# An antibody Fv against a biotin carboxyl carrier protein

The surface covered by the binder comprised two stretches of strand and loop, together with the target's last residue, and mixed acidic, basic and aliphatic side chains. The target was the biotin carboxyl carrier protein subunit of acetyl-CoA carboxylase from Bacteroidota, possibly a single domain of it.

Target sequence: MDQLIKAMGYADKKIQAFKELKAPMPGLILEIQVSEGQDIEEGDTLLILEAMKMENVIKAPGSGKVKRILLEKGAKVDKNEVIIEMA

Starting Fv: VH: EVQLVESGGGLVQPGGSLRLSCAASGFTLSKYYMHWVRQAPGKGLEWVAKIDRGGTKTYYADSVKGRFTISADTSKNTAYLQMNSLRAEDTAVYYCSRYDPRKIPVGLDYWGQGTLVTVSS VL: DIQMTQSPSSLSASVGDRVTITCRASQDIDDDLAWYQQKPGKAPKLLIYSADNLASGVPSRFSGSRSGTDFTLTISSLQPEDFATYYCQQDNAGPPWTFGQGTKVEIK

Folding the sequences together gives this model.
Amino acid sequence: MDQLIKAMGYADKKIQAFKELKAPMPGLILEIQVSEGQDIEEGDTLLILEAMKMENVIKAPGSGKVKRILLEKGAKVDKNEVIIEMA
Amino acid sequence: EVQLVESGGGLVQPGGSLRLSCAASGFTLSKYYMHWVRQAPGKGLEWVAKIDRGGTKTYYADSVKGRFTISADTSKNTAYLQMNSLRAEDTAVYYCSRYDPRKIPVGLDYWGQGTLVTVSS
Amino acid sequence: DIQMTQSPSSLSASVGDRVTITCRASQDIDDDLAWYQQKPGKAPKLLIYSADNLASGVPSRFSGSRSGTDFTLTISSLQPEDFATYYCQQDNAGPPWTFGQGTKVEIK
Repeated sequence: MDQLIKAMGYADKKIQAFKELKAPMPGLILEIQVSEGQDIEEGDTLLILEAMKMENVIKAPGSGKVKRILLEKGAKVDKNEVIIEMA
Repeated sequence: EVQLVESGGGLVQPGGSLRLSCAASGFTLSKYYMHWVRQAPGKGLEWVAKIDRGGTKTYYADSVKGRFTISADTSKNTAYLQMNSLRAEDTAVYYCSRYDPRKIPVGLDYWGQGTLVTVSS
Repeated sequence: DIQMTQSPSSLSASVGDRVTITCRASQDIDDDLAWYQQKPGKAPKLLIYSADNLASGVPSRFSGSRSGTDFTLTISSLQPEDFATYYCQQDNAGPPWTFGQGTKVEIK
């Protein structure tokens, strides 16, 4: 309940454009589910990252358009490494 | 020394096909995005197609979508542009170029010499 | 699609002149603009990337700047080898990554 209300209110009032999607931890990119130029909404799945032997679904924290995908499936990433740049 | 060499251009009838090659040397092609850009005689530059590293995502200008296919063969360090259902308006010099996605933004830093495609009945 | 409008379409100038070429984007593209030089019969050559960064090996008489959606390429003192056509290209927000229509610079 609180998560749904927060997401709705946040999206209505101010869309905080995130400019970069950074890896939250070291891991292996298993899948990139978006393409350059794609419009995305908060909660959309952007990629799947394998970390600590678990699949981590990385979702969009806001809406926007994908500008550039800097790393692809099979890339190893470090914490804070930029994976996707937003417009 | 970074080099890109296009080949495969020539004269073809409308509705025909050609396959362009872009042989890369001095760098590993699969670490870069590859682009095709064309220039009709006496005209400006037009972006045509892009392939990401690893070849899993491809992008096309609307004018060629469904007719052209960009691909890469990492074992030959070569990118390709398969051109089908060619039209007179596809007549141009075709350039390949590279883009380093890790050093953003850099632009298209190396270009081949181009290969001429002429589509004429 | 993002339209890139260059002006002027052509110009003539003397050696030593300051030359300015403008490229206007139809929407905000941040600093995601590059400038290319193309001499007759040759492939384009990267001059400026990210609006104002000089590419490797490019003479310092070339510079780029941005004001909002207006981008400017400046040649501070035109040289005979600067006879060419100049193109801008935006690489913002996915395909198509559009070029301006070009500006031909002729030396008097």

HC and LC mark residues of the antibody's heavy and light chains, each numbered sequentially rather than by an antibody convention. Every structure described here, and every gain, loss or tie in stability, came from computation rather than measurement. Each mutant was built on the running best and compared with it.

1. LC D30F, in CDR-L1, was predicted to destabilize the complex. The change traded a small acid for an aromatic ring. Neither the starting design nor the mutant could be placed reliably on the target, so no contact could account for the result. The starting design remained the running best.

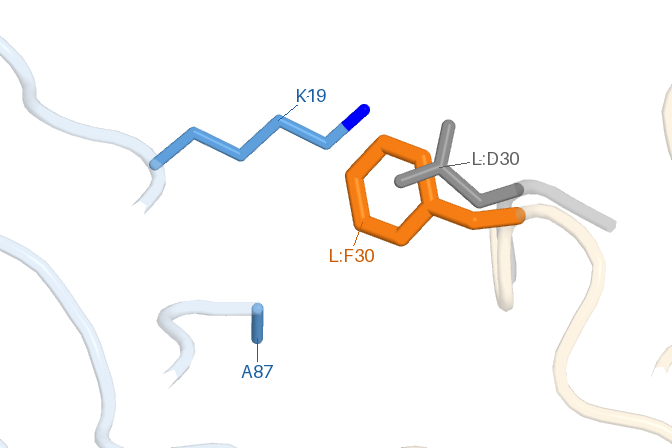
LC D30F is shown near target K19 and A87, with the old side chain gray, the new one orange and target residues blue, as in all close-ups. In every panel, a dashed line is a polar contact in that particular model; some don't hold up in repeat predictions, and the text doesn't count them.

2. For HC K57A, in CDR-H2, the prediction was a less stable complex. Alanine removed both a positive charge and a long, flexible side chain. With the binding geometry still uncertain, it was unclear which loss mattered, and the lysine was kept.

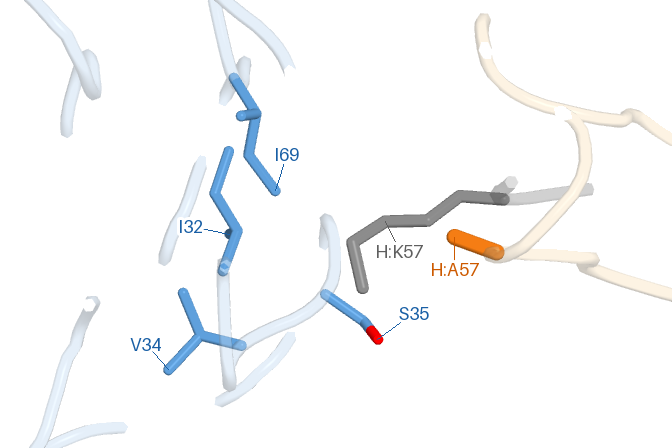
HC K57A is shown with target I32, V34, S35 and I69.

3. HC Y59M, also in CDR-H2, was predicted to destabilize the complex and was dropped. Methionine preserved hydrophobic character but gave up the ring and hydroxyl of tyrosine. Again there was no dependable model of the interface to interpret.

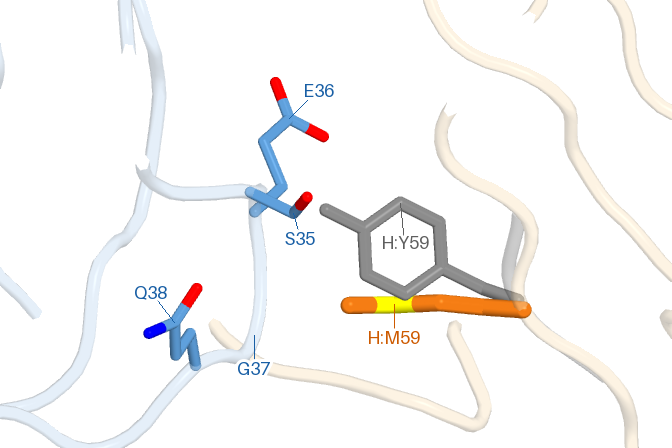
HC Y59M is shown with target S35, E36, G37 and Q38, the old binder overlaid on the new pose.

4. Placing an acid at the same position, HC Y59E, lowered the predicted stability. This mutant also lacked a well-defined pose. Tyrosine had now outperformed both a nonpolar and a charged replacement, for reasons the structures could not reveal, and it stayed.

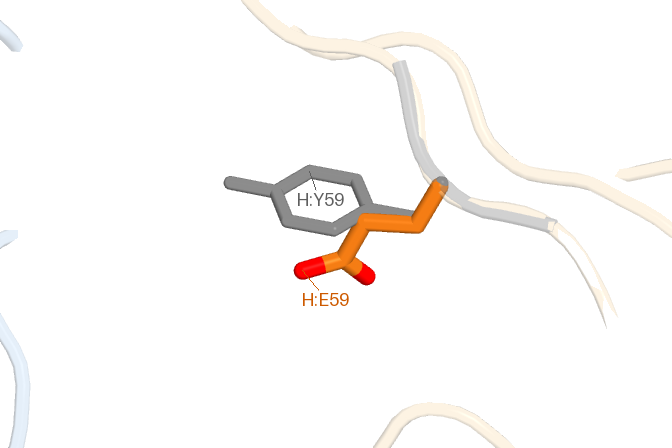
HC Y59E is shown with the old binder overlaid on the new pose and no target residue near enough to draw.

5. HC R102Y, in CDR-H3, was expected to destabilize the complex. It exchanged a cationic side chain for a neutral aromatic one, but the Fv still had no settled position on the target. The result went unexplained, and the starting design stood.

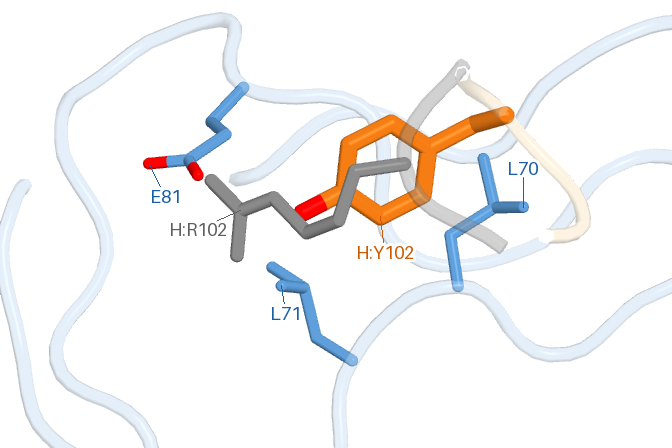
HC R102Y is shown with target L70, L71 and E81.

6. LC D91N, in CDR-L3, was predicted to stabilize the complex and became the running best. The Fv now took up a well-defined pose, in which the backbone of LC N91 formed a hydrogen bond with target R68. Asparagine is about the size of aspartate but uncharged. Since the bond used the backbone, it did not by itself explain the preference for the amide, particularly beside an arginine that might have been expected to welcome an acid.

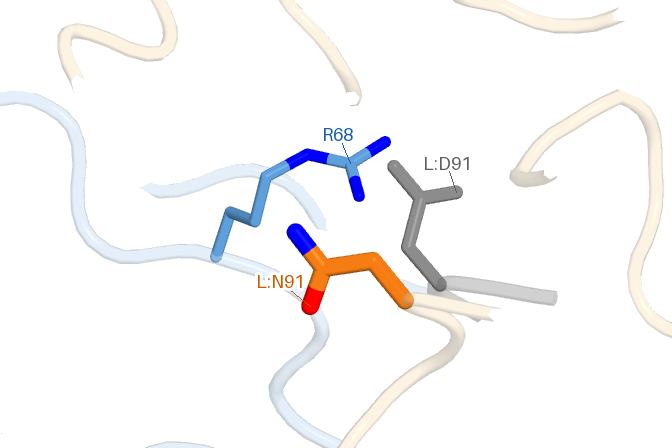
LC D91N is shown with target R68.

7. Together, HC Y59L and LC G94S were predicted to destabilize the complex greatly. In the running best, HC Y59 lay against target S35 and E36 and hydrogen-bonded to the E36 backbone, while LC G94, in CDR-L3, only grazed target E36, G37, V66 and K67. The mutant had no reliable pose and was discarded. Leucine lacks a hydrogen-bonding side chain, and serine may have crowded or stiffened the loop, but the two effects could not be separated.

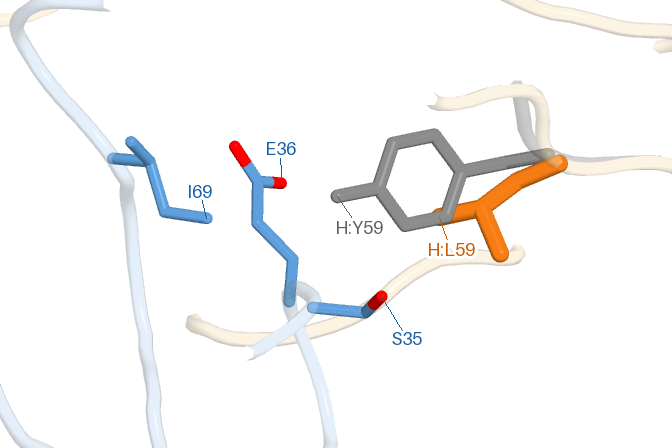
HC Y59L is shown with target S35, E36 and I69, the mutant overlaid on the earlier design's pose.

8. LC N92Y, in CDR-L3, raised the predicted stability and was carried forward. Where asparagine had scarcely reached target K67, tyrosine rested against both K67 and A87. A ring can cover the methylene groups of a lysine while leaving its charge exposed, which plausibly contributed here. Elsewhere, LC D32 gained packing against target K67, and HC R102 against target L71.

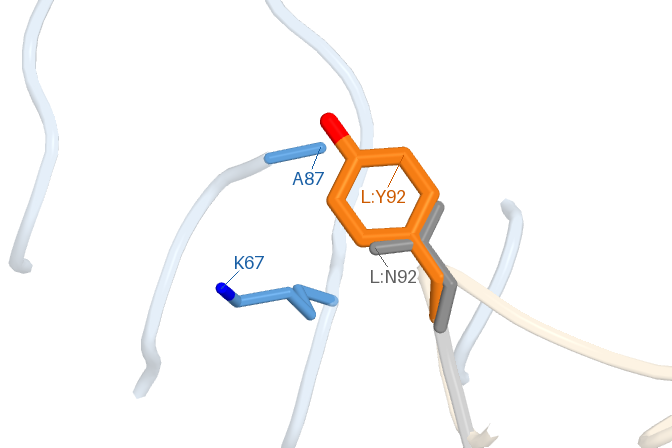
LC N92Y is shown with target K67 and A87.

9. The pairing of HC R53Q with LC G94P was predicted to be strongly destabilizing. HC R53, in CDR-H2, had lain along target E72, formed a salt bridge with it and hydrogen-bonded to the backbone of target L70. Glutamine could not supply the salt bridge, and proline restricted the backbone where glycine had sat in light contact with the target. Either change might have caused the loss of a defined pose, and neither was kept.

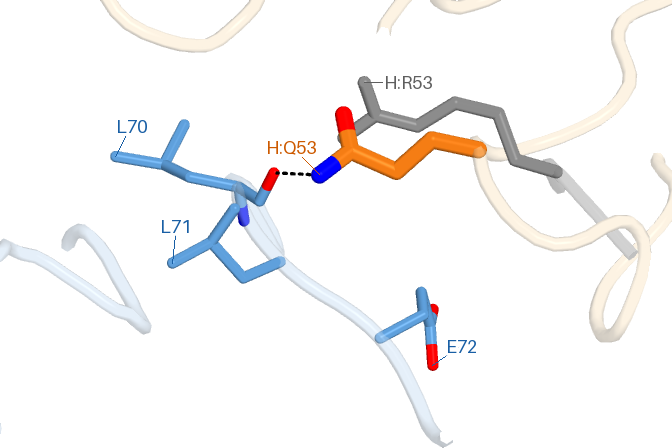
HC R53Q is shown with target L70, L71 and E72.

10. HC R53F was predicted to stabilize the complex, giving a new running best. Arginine's salt bridge and hydrogen bond disappeared, but phenylalanine spread across target I69, L70, L71 and E72. Covering this largely aliphatic stretch apparently outweighed the polar losses. Hydrogen bonds also appeared from HC Y33 to target E36 and from HC Y99 to target R68. On the other hand, HC P101 lost its packing against target L70, and HC D52 came close to the like charge of target E36.

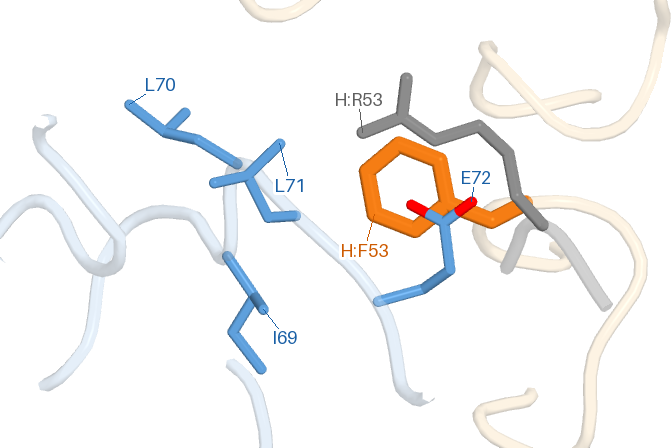
HC R53F is shown with target I69, L70, L71 and E72.

11. With HC Y99R and LC Y92R combined, predicted stability fell sharply. HC Y99, in CDR-H3, had packed against and hydrogen-bonded to target R68, and LC Y92 had covered target K67 and A87. The mutant, which could not be placed with confidence, put two positive charges where the rings had faced basic residues. Repulsion and lost packing were both plausible causes, though neither change was tested alone. Both tyrosines were retained.

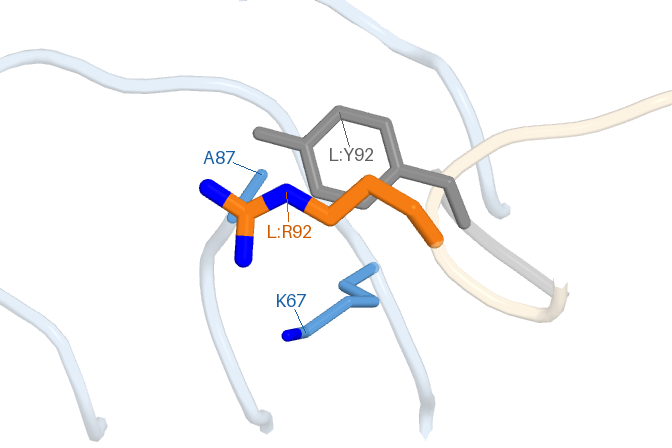
LC Y92R is shown with target K67 and A87, the mutant overlaid on the earlier design's pose.

12. HC Y59E, now made on the current running best, was predicted to destabilize the complex severely and was rejected. The tyrosine had packed against target S35 and E36 and bonded to the E36 backbone, whereas the mutant had no trustworthy pose. Glutamate might have been repelled by target E36. However, methionine had also fared worse, so the simpler inference was that this site suited the ring and hydroxyl of tyrosine.

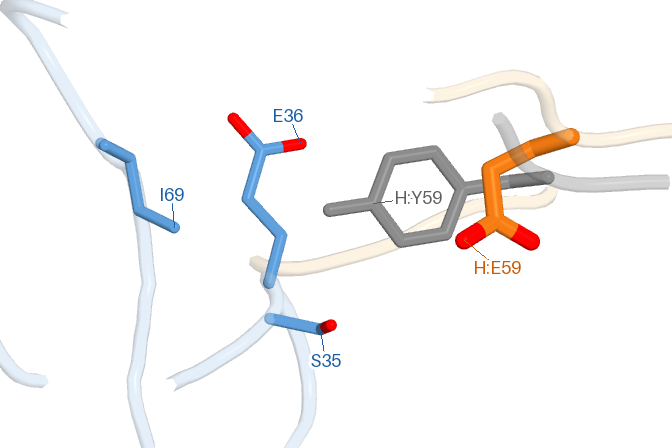
HC Y59E is shown with target S35, E36 and I69.

13. HC Y33K and HC G54A were jointly predicted to stabilize the complex, and both entered the running best. In CDR-H1, HC Y33 had hydrogen-bonded to target E36 and the I69 backbone and packed against R68. Lysine kept the backbone bond and made a salt bridge with E36, but gave up the packing. Position 54, in CDR-H2, made no lasting target contact as glycine or alanine. HC P101 regained target L70, while HC F53 lost target I69 and HC Y99 lost its hold on target R68. The salt bridge was an attractive explanation, but an indirect contribution from alanine could not be excluded.

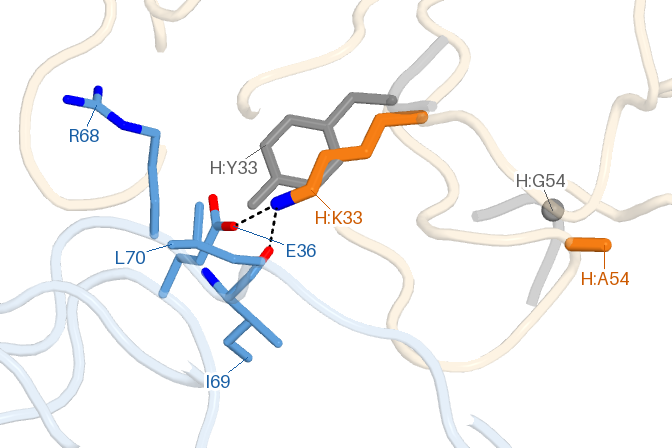
HC Y33K and HC G54A are shown with target E36, R68, I69 and L70.

14. HC Y99E left the predicted stability essentially unchanged. Tyrosine by now only brushed target R68, and glutamate did the same, forming no salt bridge despite its complementary charge. Packing appeared between HC F53 and target I69, HC T56 and target I32, and LC W97 and target E36, while HC P101 lost target L70. These shifts brought no clear benefit, so the running best stood.

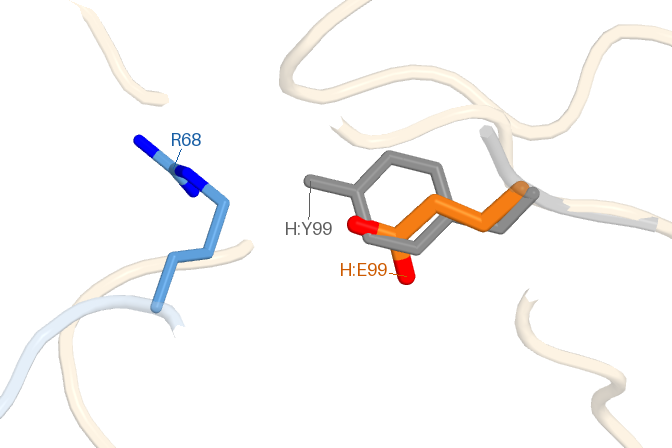
HC Y99E is shown with target R68.

15. A large destabilization was predicted for HC F53L with LC N91Y. Phenylalanine had covered target L70, L71 and E72, but leucine made only a glancing contact with E72. At LC position 91, the backbone hydrogen bond to target R68 gave way to a marginal contact. Leucine may have been too small and tyrosine too bulky, although their shares of the loss were unresolved. The mutant was set aside.

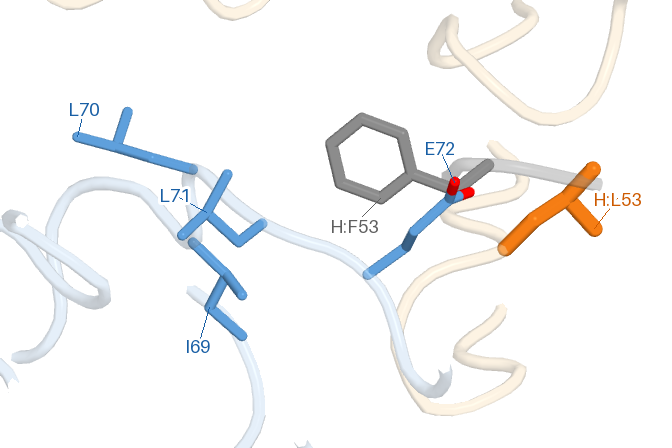
HC F53L is shown with target I69, L70, L71 and E72.

The best design overall was mutant 13, which carried HC Y33K, R53F and G54A with LC D91N and N92Y. It had a confidently modelled interface and was predicted to form a far more stable complex than the starting Fv.

Final Fv: VH: EVQLVESGGGLVQPGGSLRLSCAASGFTLSKYKMHWVRQAPGKGLEWVAKIDFAGTKTYYADSVKGRFTISADTSKNTAYLQMNSLRAEDTAVYYCSRYDPRKIPVGLDYWGQGTLVTVSS VL: DIQMTQSPSSLSASVGDRVTITCRASQDIDDDLAWYQQKPGKAPKLLIYSADNLASGVPSRFSGSRSGTDFTLTISSLQPEDFATYYCQQNYAGPPWTFGQGTKVEIK

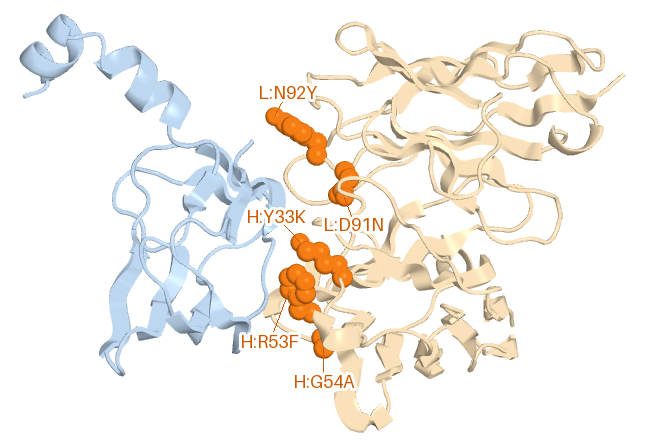
The whole final complex is shown with the target pale blue, the binder pale orange and side chains that differ from the start as orange spheres.

The predictions favored a binder that met the target's charges with their opposites. HC K33 and K50 paired with target E36, HC K31 with target E72, LC D30 with target K67, and LC D32 with target K67 and R68. The nearness of HC D52 to target E36 remained an untested liability.

They also favored aromatic side chains at three sites: HC F53 over target L70 to E72, HC Y59 against target S35 and E36, and LC Y92 on target K67 and A87. HC P101 added packing on target L70, and LC A93 on target K65 and K67. Hydrogen bonds to the target's backbone came from HC K57 at I32 and V34, HC K33 at I69, HC Y59 at E36 and HC T56 at K73. A small, neutral amide was preferred at LC position 91, whose backbone bonded to target R68.

The predictions argued against replacing HC Y59, and gave no support to the other changes tried at LC D30, HC K57 and HC R102. On the weaker evidence of paired changes, they also disfavored arginines facing target K67 and R68, smaller side chains at HC position 53, bulk at LC position 91 and replacement of LC G94.